The starting design is a 92-residue minibinder that lays two helices against a largely helical surface of MJ1027, an uncharacterized protein from Methanocaldococcus jannaschii. Nothing here has been measured: the structures and all effects on binding are a model's predictions.

Target sequence: MLFMKYEGEIAIGPVHPTMLEPHRLRLFIEDEIIKEAELVIGVNYRGIELIMEGLPPEKISILSEKICGICSHIHVWCNVTVTERGCDIEVPERAEYIRAIVEELERLHSHMLLFGHAFEVLGFETMAFRAFMIREPIMQILGEITGGRAQYSCPIIGGIRPRCNIKESKIPALLERLEKFEENLKKLLERTVNDPMIMSRIKDVGVLDKKTAKKLHALGPTARGSGIHSDMRKMGQVPVYDNFEFEEIVFDDGDVFSRLAVRFYECFESVKIIRQGLKDLPNLDKRIYNPNYELKEFKPIDVYNEAQRGQVYYSYGLDENGRVRQVKIRTPTATNLACMEAILPGHHVSDAELIIASCDPCFTCTDRMIVVKENKI

Starting binder sequence: STIKITVRVETNGKTTRFTYEIKSPRELLELFERLRELMYKYGAEKLTVTVETDDPELVEFFAEKFEWILREHGFKEVRITYEGNKLTIRAE

Co-folded model of the target and the binder:
């Protein structure tokens, strides 16, 4: 019996100035069932690593910011931390608190963006509107703290930019605004879990079991949706987080629901972290920057942090001329996209977009390109 | 449903006006990005959002959420007006 075969290709991620090609996912389809999925890695961070070689560390922050449009803060934070640790630069505690507050605000807006995107993919437009409108006040807060969307680089070597300092007189209003966001987030969660039509589309779909997730080294909410405990904030890799009480959110079923639920409940944990950070700020030393640091030669060191999508890793050293050497950057994107090779086979092609979205590959500007090719024998 | 959103920003006697026809929820993100850019660059003494839609449930939803969003920008006086299928939120 001769089977009709189709091949599809989905472009994942925006075309970025520092990325030459998007990642691609090839789907091999028979009778509308995905038989095989192949991840074709586009431009990875190897190209940007080469561009960073030989630059002053201050210039690396500009390039790091451009790696991801929705997670630029975490990249800049990782970058300055490599130099700070390598040069034994003291960072004021207030600066580290504000770095964490901004990162948790970035986690909030990124997760809300994913929820809106997932609802849009499912055709629940009113729920997508809700998610995007609830997200907007977080974007306003971020703009106020960082000086505007175009100037998102809060960390600098030795501290934070002066404009990113959170004035104590603004903290009561920020706490009230955060409380209102939390109220609306709770309503969105309730609408989601109490809607049988939504639940029927996300429960028991796109299962990534724990054994497979471990084998493929899944990271972040994708891993935590499959029962894996792995969060750099809880593993001592980001010391400022030791000052905050929060929970690692883990679900066991590995379905689309579980991956979304991890992100929903992580939003509530992010609110807890931001609230604690804001309340502590008045009791901290007022310094936000160490002007007296000196750069020195150091051999490559490793820095880890927890982005919205999972673990981010930066490593480099400085040579005797203060130039960056042996750059290595790793993000969870390629690893979590590789999990799709394992998840997608056996699913109807109509579920592909939902399953892909639930792994949070890149949704600020995703072009989908499905190339259907007839196989000629 | 047709959804049309017009934003008018008044600062120092100058008015900037733009209109979005919302065909998908993601276009609301573009509107918000433009609004934040204008508010960052120029500020606003007055801001008016007009929503035109033939869906009465969306009118009520947009009224609630835009009022919240505009108060978050720091406007203390927010006024909502309904006229047929047209919702107007004025902030100053």
């Amino acid at each position: 019996m001769l089977f009709m075969k189709y091949e599809g290709e989905i472009a994942i991620g925006p075309v970025h100035p520092t990325m030459l090609e998007p990642h691609r996912l090839r789907l091999f389809i028979e009778d509308e069932i995905i038989k095989e999925a192949e991840l074709v890695i586009g431009v990875n961070y190897r190209g940007i690593e080469l561009i960073m070689e030989g630059l002053p560390p201050e210039k690396i922050s500009i390039l790091s910011e451009k790696i991801c449009g929705i997670c630029s803060h975490i990249h800049v934070w990782c970058n300055v931390t490599v130099t700070e640790r390598g040069c034994d630069i003291e960072v004021p505690e207030r600066a580290e608190y504000i770095r964490a507050i901004v990162e948790e605000l970035e986690r909030l807006h990124s997760h809300m963006l994913l929820f809106g995107h997932a609802f849009e993919v499912l055709g629940f437009e009113t729920m997508a509107f809700r998610a995007f409108m609830i997200r907007e006040p977080i974007m306003q807060i971020l703009g106020e703290i960082t000086g505007g969307r175009a100037q998102y680089s809060c960390p600098i070597i030795g501290g934070i930019r002066p404009r990113c300092n959170i004035k104590e007189s603004k903290i009561p209003a920020l706490l009230e605004r955060l409380e209102k966001f939390e109220e609306n987030l709770k309503k969105l969660l309730e609408r989601t879990v109490n809607d049988p039509m939504i639940m029927s589309r996300i429960k028991d779909v796109g299962v990534l079991d724990k054994k497979t997730a471990k084998k493929l080294h899944a990271l972040g909410p994708t891993a935590r949706g499959s029962g894996i405990h792995s969060d750099m904030r809880k593993m001592g890799q980001v010391p400022v987080y030791d000052n905050f009480e929060f929970e690692e959110i883990v679900f066991d079923d590995g379905d689309v629901f579980s991956r979304l639920a991890v992100r929903f409940y992580e939003c509530f944990e992010s609110v807890k972290i931001i609230r604690q950070g804001l309340k502590d700020l008045p009791n901290l030393d007022k310094r936000i920057y160490n002007p007296n640091y000196e750069l020195k030669e150091f051999k490559p060191i490793d820095v880890y942090n927890e982005a919205q999508r999972g673990q981010v890793y930066y490593s480099y050293g400085l040579d005797e001329n203060g130039r960056v050497r042996q750059v290595k950057i790793r993000t969870p994107t390629a690893t979590n996209l590789a999990c799709m090779e394992a998840i997608l086979p056996g699913h109807h092609v109509s579920d592909a977009e939902l399953i892909i979205a639930s792994c949070d590959p890149c949704f600020t500007c995703t072009d989908r390109m499905i190339v259907v090719k007839e196989n000629k024998i | 449903s047709t959804i049309k959103i017009t934003v008018r920003v008044e600062t120092n006697g100058k008015t900037t006006r733009f209109t979005y026809e919302i065909k998908s929820p993601r276009e609301l993100l573009e509107l918000f990005e433009r609004l934040r850019e204008l508010m960052y660059k120029y500020g606003a003494e007055k801001l008016t959002v007009t929503v035109e839609t033939d869906d009465p449930e969306l009118v009520e939803f947009f009224a609630e959420k835009f009022e919240w969003i505009l108060r978050e920008h720091g406007f203390k006086e927010v006024r909502i007006t309904y006229e047929g299928n047209k919702l107007t939120i004025r902030a100053e």

The target's Phe129, Phe132 and Met133 form a hydrophobic patch, covered by Pro25, Leu28, Leu29 and Phe32 from the binder's first helix and Phe61, Phe62 and Phe66 from its second. Around it, binder Arg36 and Glu72 form salt bridges with target Glu136 and Arg177, respectively. Each mutant is made from, and compared with, the working design, meaning the best one so far.

## Tyr40His

Tyr40His, in the first helix, is predicted to be severely damaging. Tyrosine rests against target Gly148, whereas the histidine mutant cannot be placed reliably on the target. Glycine leaves its backbone open to a broad, flat partner, and the smaller, more polar ring may cover it poorly.

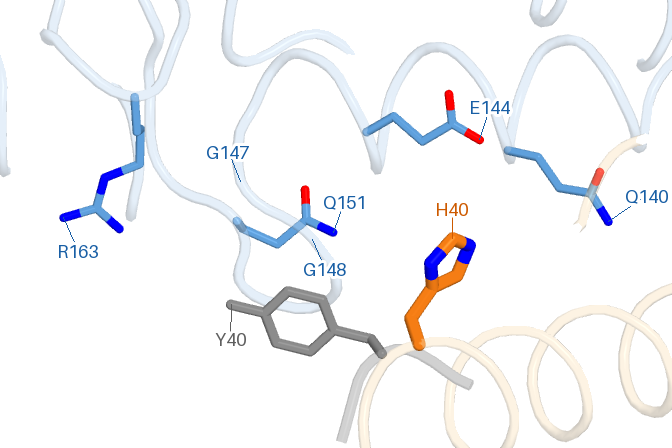
Tyr40His, with the old side chain in gray, the new one in orange and target residues, including Gln140, Glu144 and Gly148, in blue. In every panel, a dashed line is a polar contact in that particular model; the text goes by what most predictions agree on, which may be fewer bonds.

## Phe32Lys

For Phe32Lys, the predicted effect is strongly negative. Phenylalanine lies against target Met133 and Glu136; with lysine, no dependable arrangement emerges. Although lysine could in principle pair with the glutamate, burying a charge beside Met133 probably costs more than that would repay.

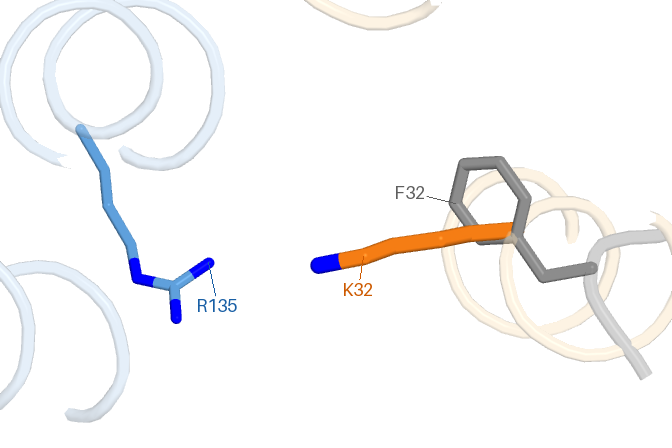
Phe32Lys near target Arg135, with the previous binder superimposed on the mutant's position.

## Trp68Asn

Trp68Asn, in the second helix, is expected to hurt. The indole spans target Ile134, Pro137, Lys180, Phe181 and Asn184, and without it the binder's placement becomes uncertain. Asparagine is probably too short and polar to bridge this surface.

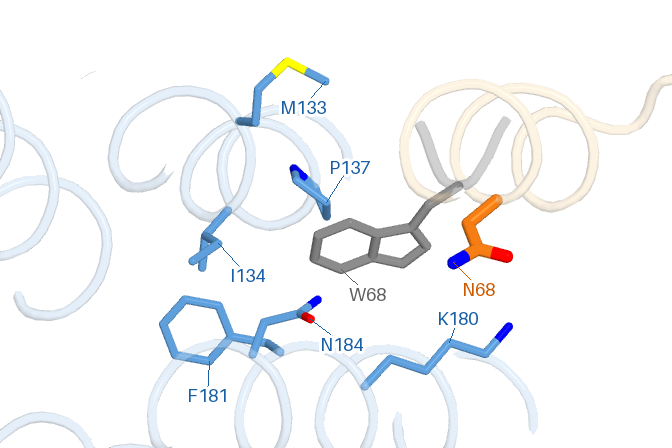
Trp68Asn among target Met133, Ile134, Pro137, Lys180, Phe181 and Asn184.

## Tyr40Trp

The edit Tyr40Trp is predicted to be advantageous. Where tyrosine meets only target Gly148, tryptophan also reaches Gly143, Gly147 and Arg149. Wider coverage of this glycine-rich stretch appears to outweigh a lost backbone hydrogen bond between binder Ile69 and target Gln140. Trp40 enters the working design.

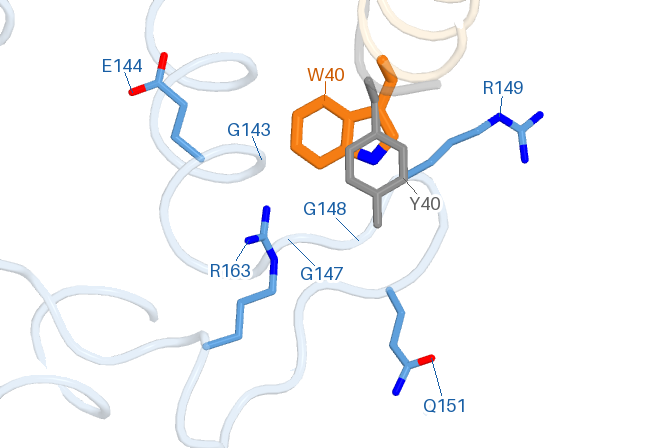
Tyr40Trp beside target Gly143, Gly147, Gly148 and Arg149.

## Leu29Lys

Leu29Lys is expected to hurt badly. This first-helix leucine sits against target Leu113 and Phe132, while the lysine mutant has no trustworthy docked structure. Those nonpolar partners presumably offer an ammonium group too little in exchange for its lost water.

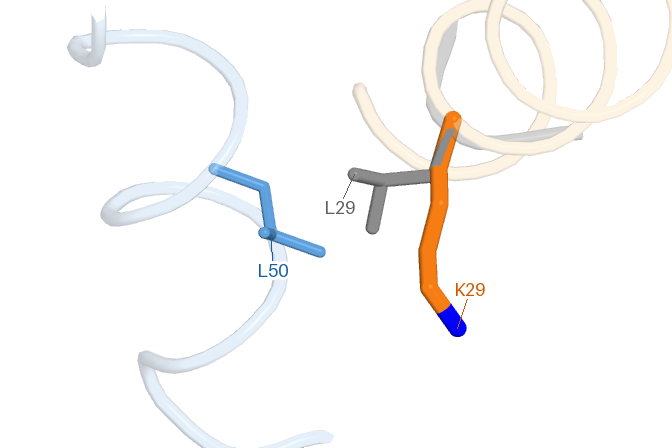
Leu29Lys with target Leu50, the previous binder overlaid on the mutant's position.

## Lys65Tyr

The predicted effect of Lys65Tyr, in the second helix, is positive. Lysine touches target Met133 and hydrogen-bonds to Asn184. Tyrosine gives up that bond, keeps Met133 and adds Arg130 and Ile134, suggesting that ring packing is worth more here than a flexible polar link. The working design now carries Trp40 and Tyr65.

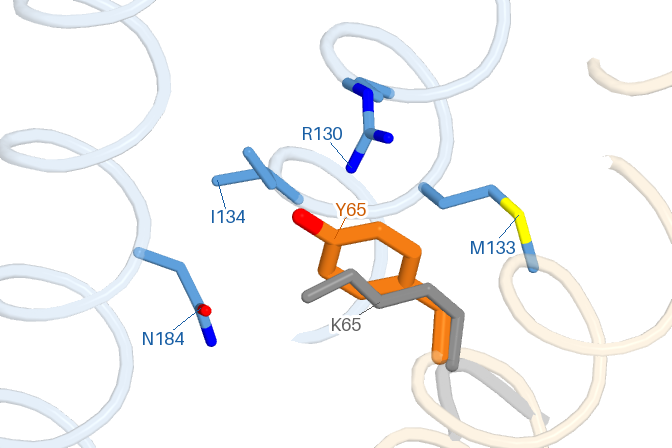
Lys65Tyr with target Arg130, Met133, Ile134 and Asn184.

## His73Ser

His73Ser, farther along the second helix, is predicted to be damaging. Histidine both hydrogen-bonds to target Gln140 and lies against it; serine keeps only the bond. Binder Trp68 also loses target Ile134, Phe181 and Asn184. New polar links from binder Arg26 and Glu30 apparently do not make up for the missing packing.

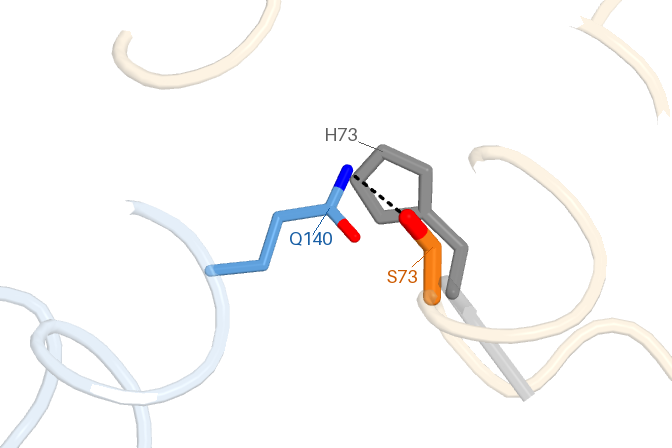
His73Ser next to target Gln140.

## His73Asn

With His73Asn, the predicted effect is strongly negative. Asparagine only grazes target Gln140, reproducing neither the hydrogen bond nor the packing of histidine. Distant contacts change too: binder Leu29 leaves target Leu113, and binder Lys41 approaches the similarly charged target Arg149. The cost may therefore be spread across the interface.

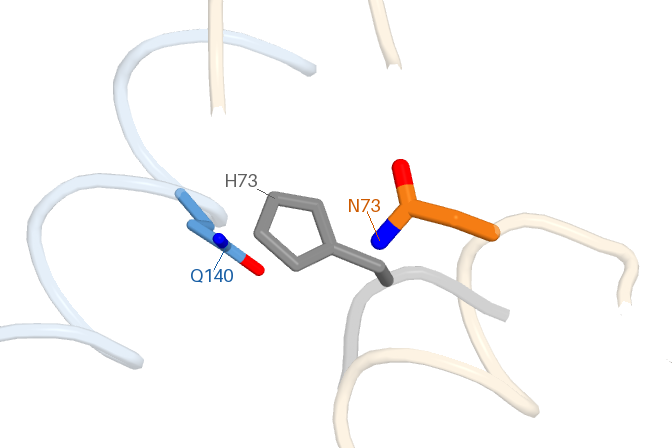
His73Asn and target Gln140.

## His73Tyr

His73Tyr is expected to help. Tyrosine lies against target Gln140 without histidine's hydrogen bond, while binder Arg36 loses some packing with target Glu136. Taken with serine and asparagine, this suggests that a ring against Gln140 matters more than a bond to it. Tyr73 joins the working design.

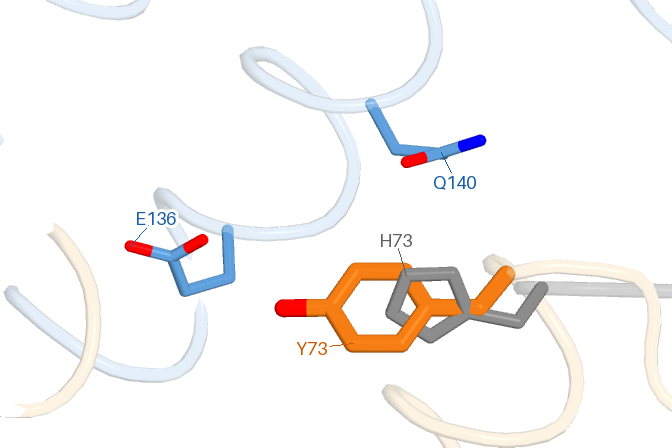
His73Tyr with target Glu136 and Gln140.

## Phe32Ile

Phe32Ile is predicted to be tolerated, with essentially no net change. Isoleucine meets the same target residues, Met133 and Glu136, so an aromatic ring seems unnecessary. Elsewhere, binder Arg26 gains a salt bridge to target Glu120 and binder Leu29 loses target Leu113. The working design keeps Phe32.

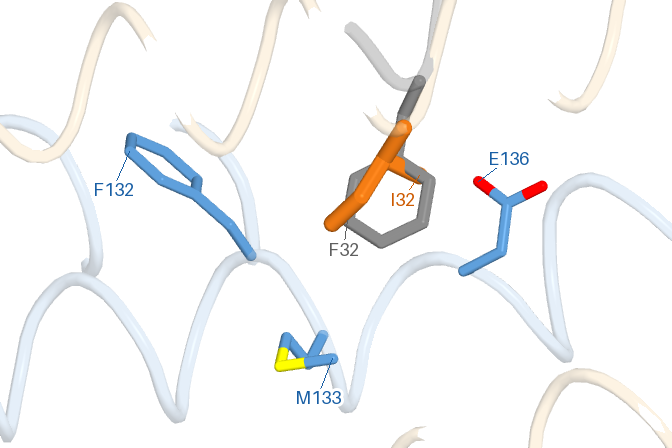
Phe32Ile beside target Phe132, Met133 and Glu136.

## Phe32Tyr

Phe32Tyr is predicted to be highly damaging. Tyrosine retains target Glu136 and hydrogen-bonds to Gln140, but loses Met133. The binder shifts, its Leu28 and Leu29 parting from target Met133 and Leu113, respectively. Accommodating the hydroxyl plausibly draws the first helix out of its hydrophobic seat.

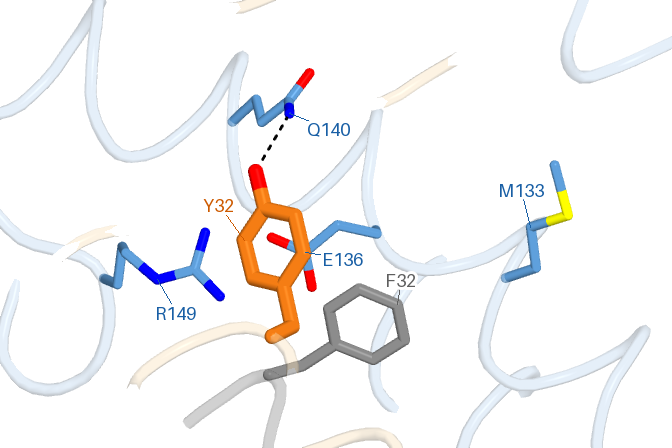
Phe32Tyr among target Met133, Glu136, Gln140 and Arg149.

## Leu29Trp

Leu29Trp is expected to hurt slightly. Like leucine, tryptophan contacts target Leu113 and Phe132, and it fares much better than lysine, consistent with a hydrophobic site. Binder Arg26 gains a salt bridge with target Glu120 but also nears the positive Arg368. The contacts do not clearly explain the small loss.

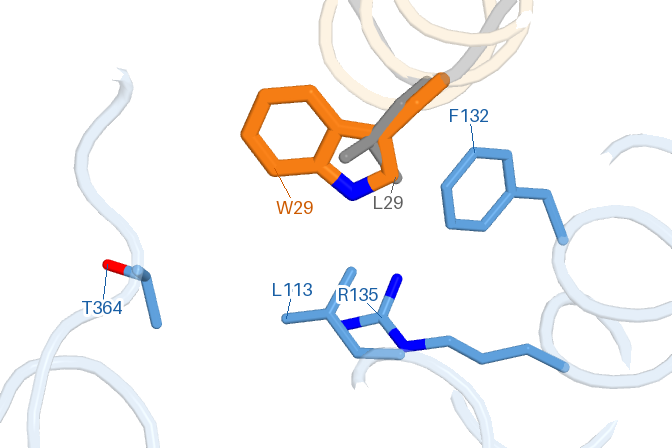
Leu29Trp with target Leu113, Phe132, Arg135 and Thr364.

## Phe32Leu

For Phe32Leu, the predicted effect is slightly positive. Leucine preserves the contacts with target Met133 and Glu136 and adds Phe132, while binder Trp40 gains a hydrogen bond to target Gln140 and contact with Gly143. Leucine's shape may fit a little better than phenylalanine's or isoleucine's. Leu32 is carried forward.

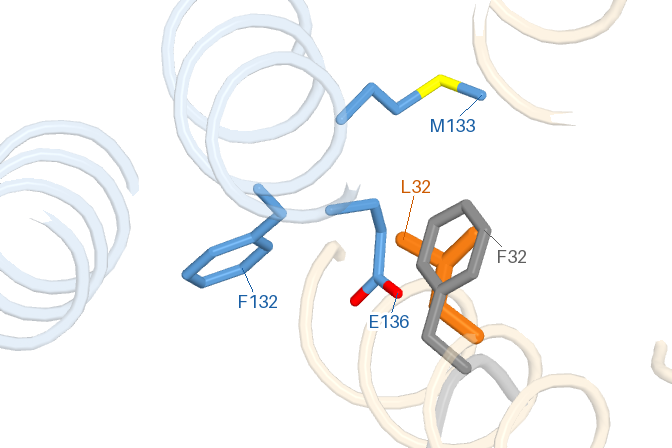
Phe32Leu beside target Phe132, Met133 and Glu136.

## Tyr73His

Tyr73His, which restores the starting residue, is predicted to be damaging. Histidine still lies against target Gln140 and recovers its hydrogen bond. However, binder Trp40 loses its own bond to Gln140 and its contact with Gly143, and binder Phe62 leaves target Phe129. The larger ring again seems to suit the interface better, and Tyr73 stays.

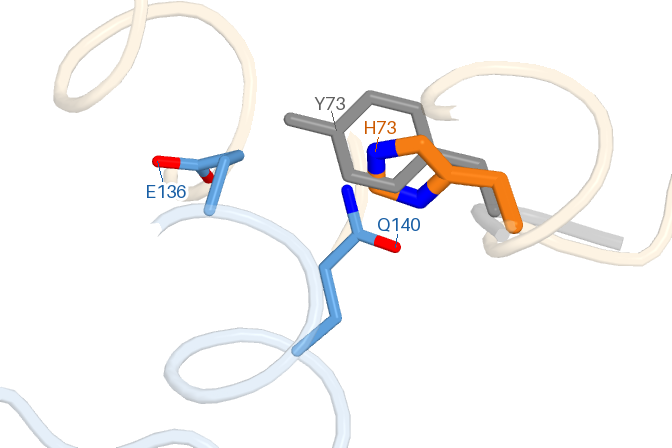
Tyr73His with target Glu136 and Gln140.

## The resulting design

The best design of the series combines Phe32Leu, Tyr40Trp, Lys65Tyr and His73Tyr. Together these edits are predicted to be strongly advantageous over the start, and the interface is modelled with confidence.

Final binder sequence: STIKITVRVETNGKTTRFTYEIKSPRELLELLERLRELMWKYGAEKLTVTVETDDPELVEFFAEYFEWILREYGFKEVRITYEGNKLTIRAE

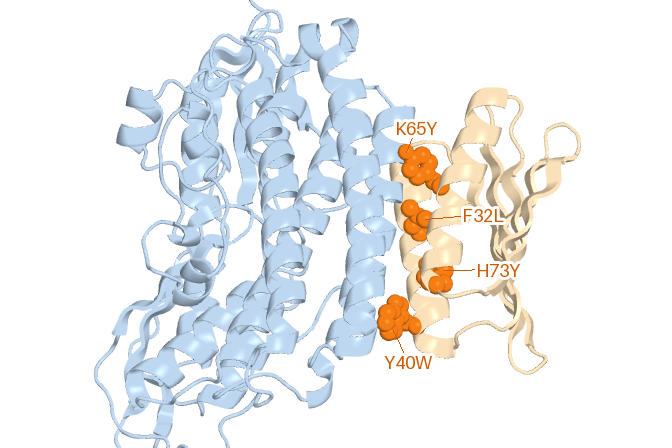
The whole final complex, with the target in pale blue, the binder in pale orange and the side chains that differ from the start as orange spheres.

The predictions favor a binder that covers target Phe129, Phe132 and Met133 with nonpolar side chains, with leucine the best of those tried at binder positions 29 and 32. Around this core they favor large aromatic residues: Trp40 against target Gln140, Gly143 and Glu144, Tyr65 against Met133 and Ile134, Trp68 across Ile134, Pro137 and Phe181, and Tyr73 against Gln140. The salt bridges from binder Arg36 and Glu72 persist, although no mutant tests them.

On the binder, the predictions disfavor lysine at 29 or 32, tyrosine at 32, and smaller polar residues at 40, 68 or 73. Where a hydrogen bond comes at the expense of packing on this surface, they favor keeping the packing.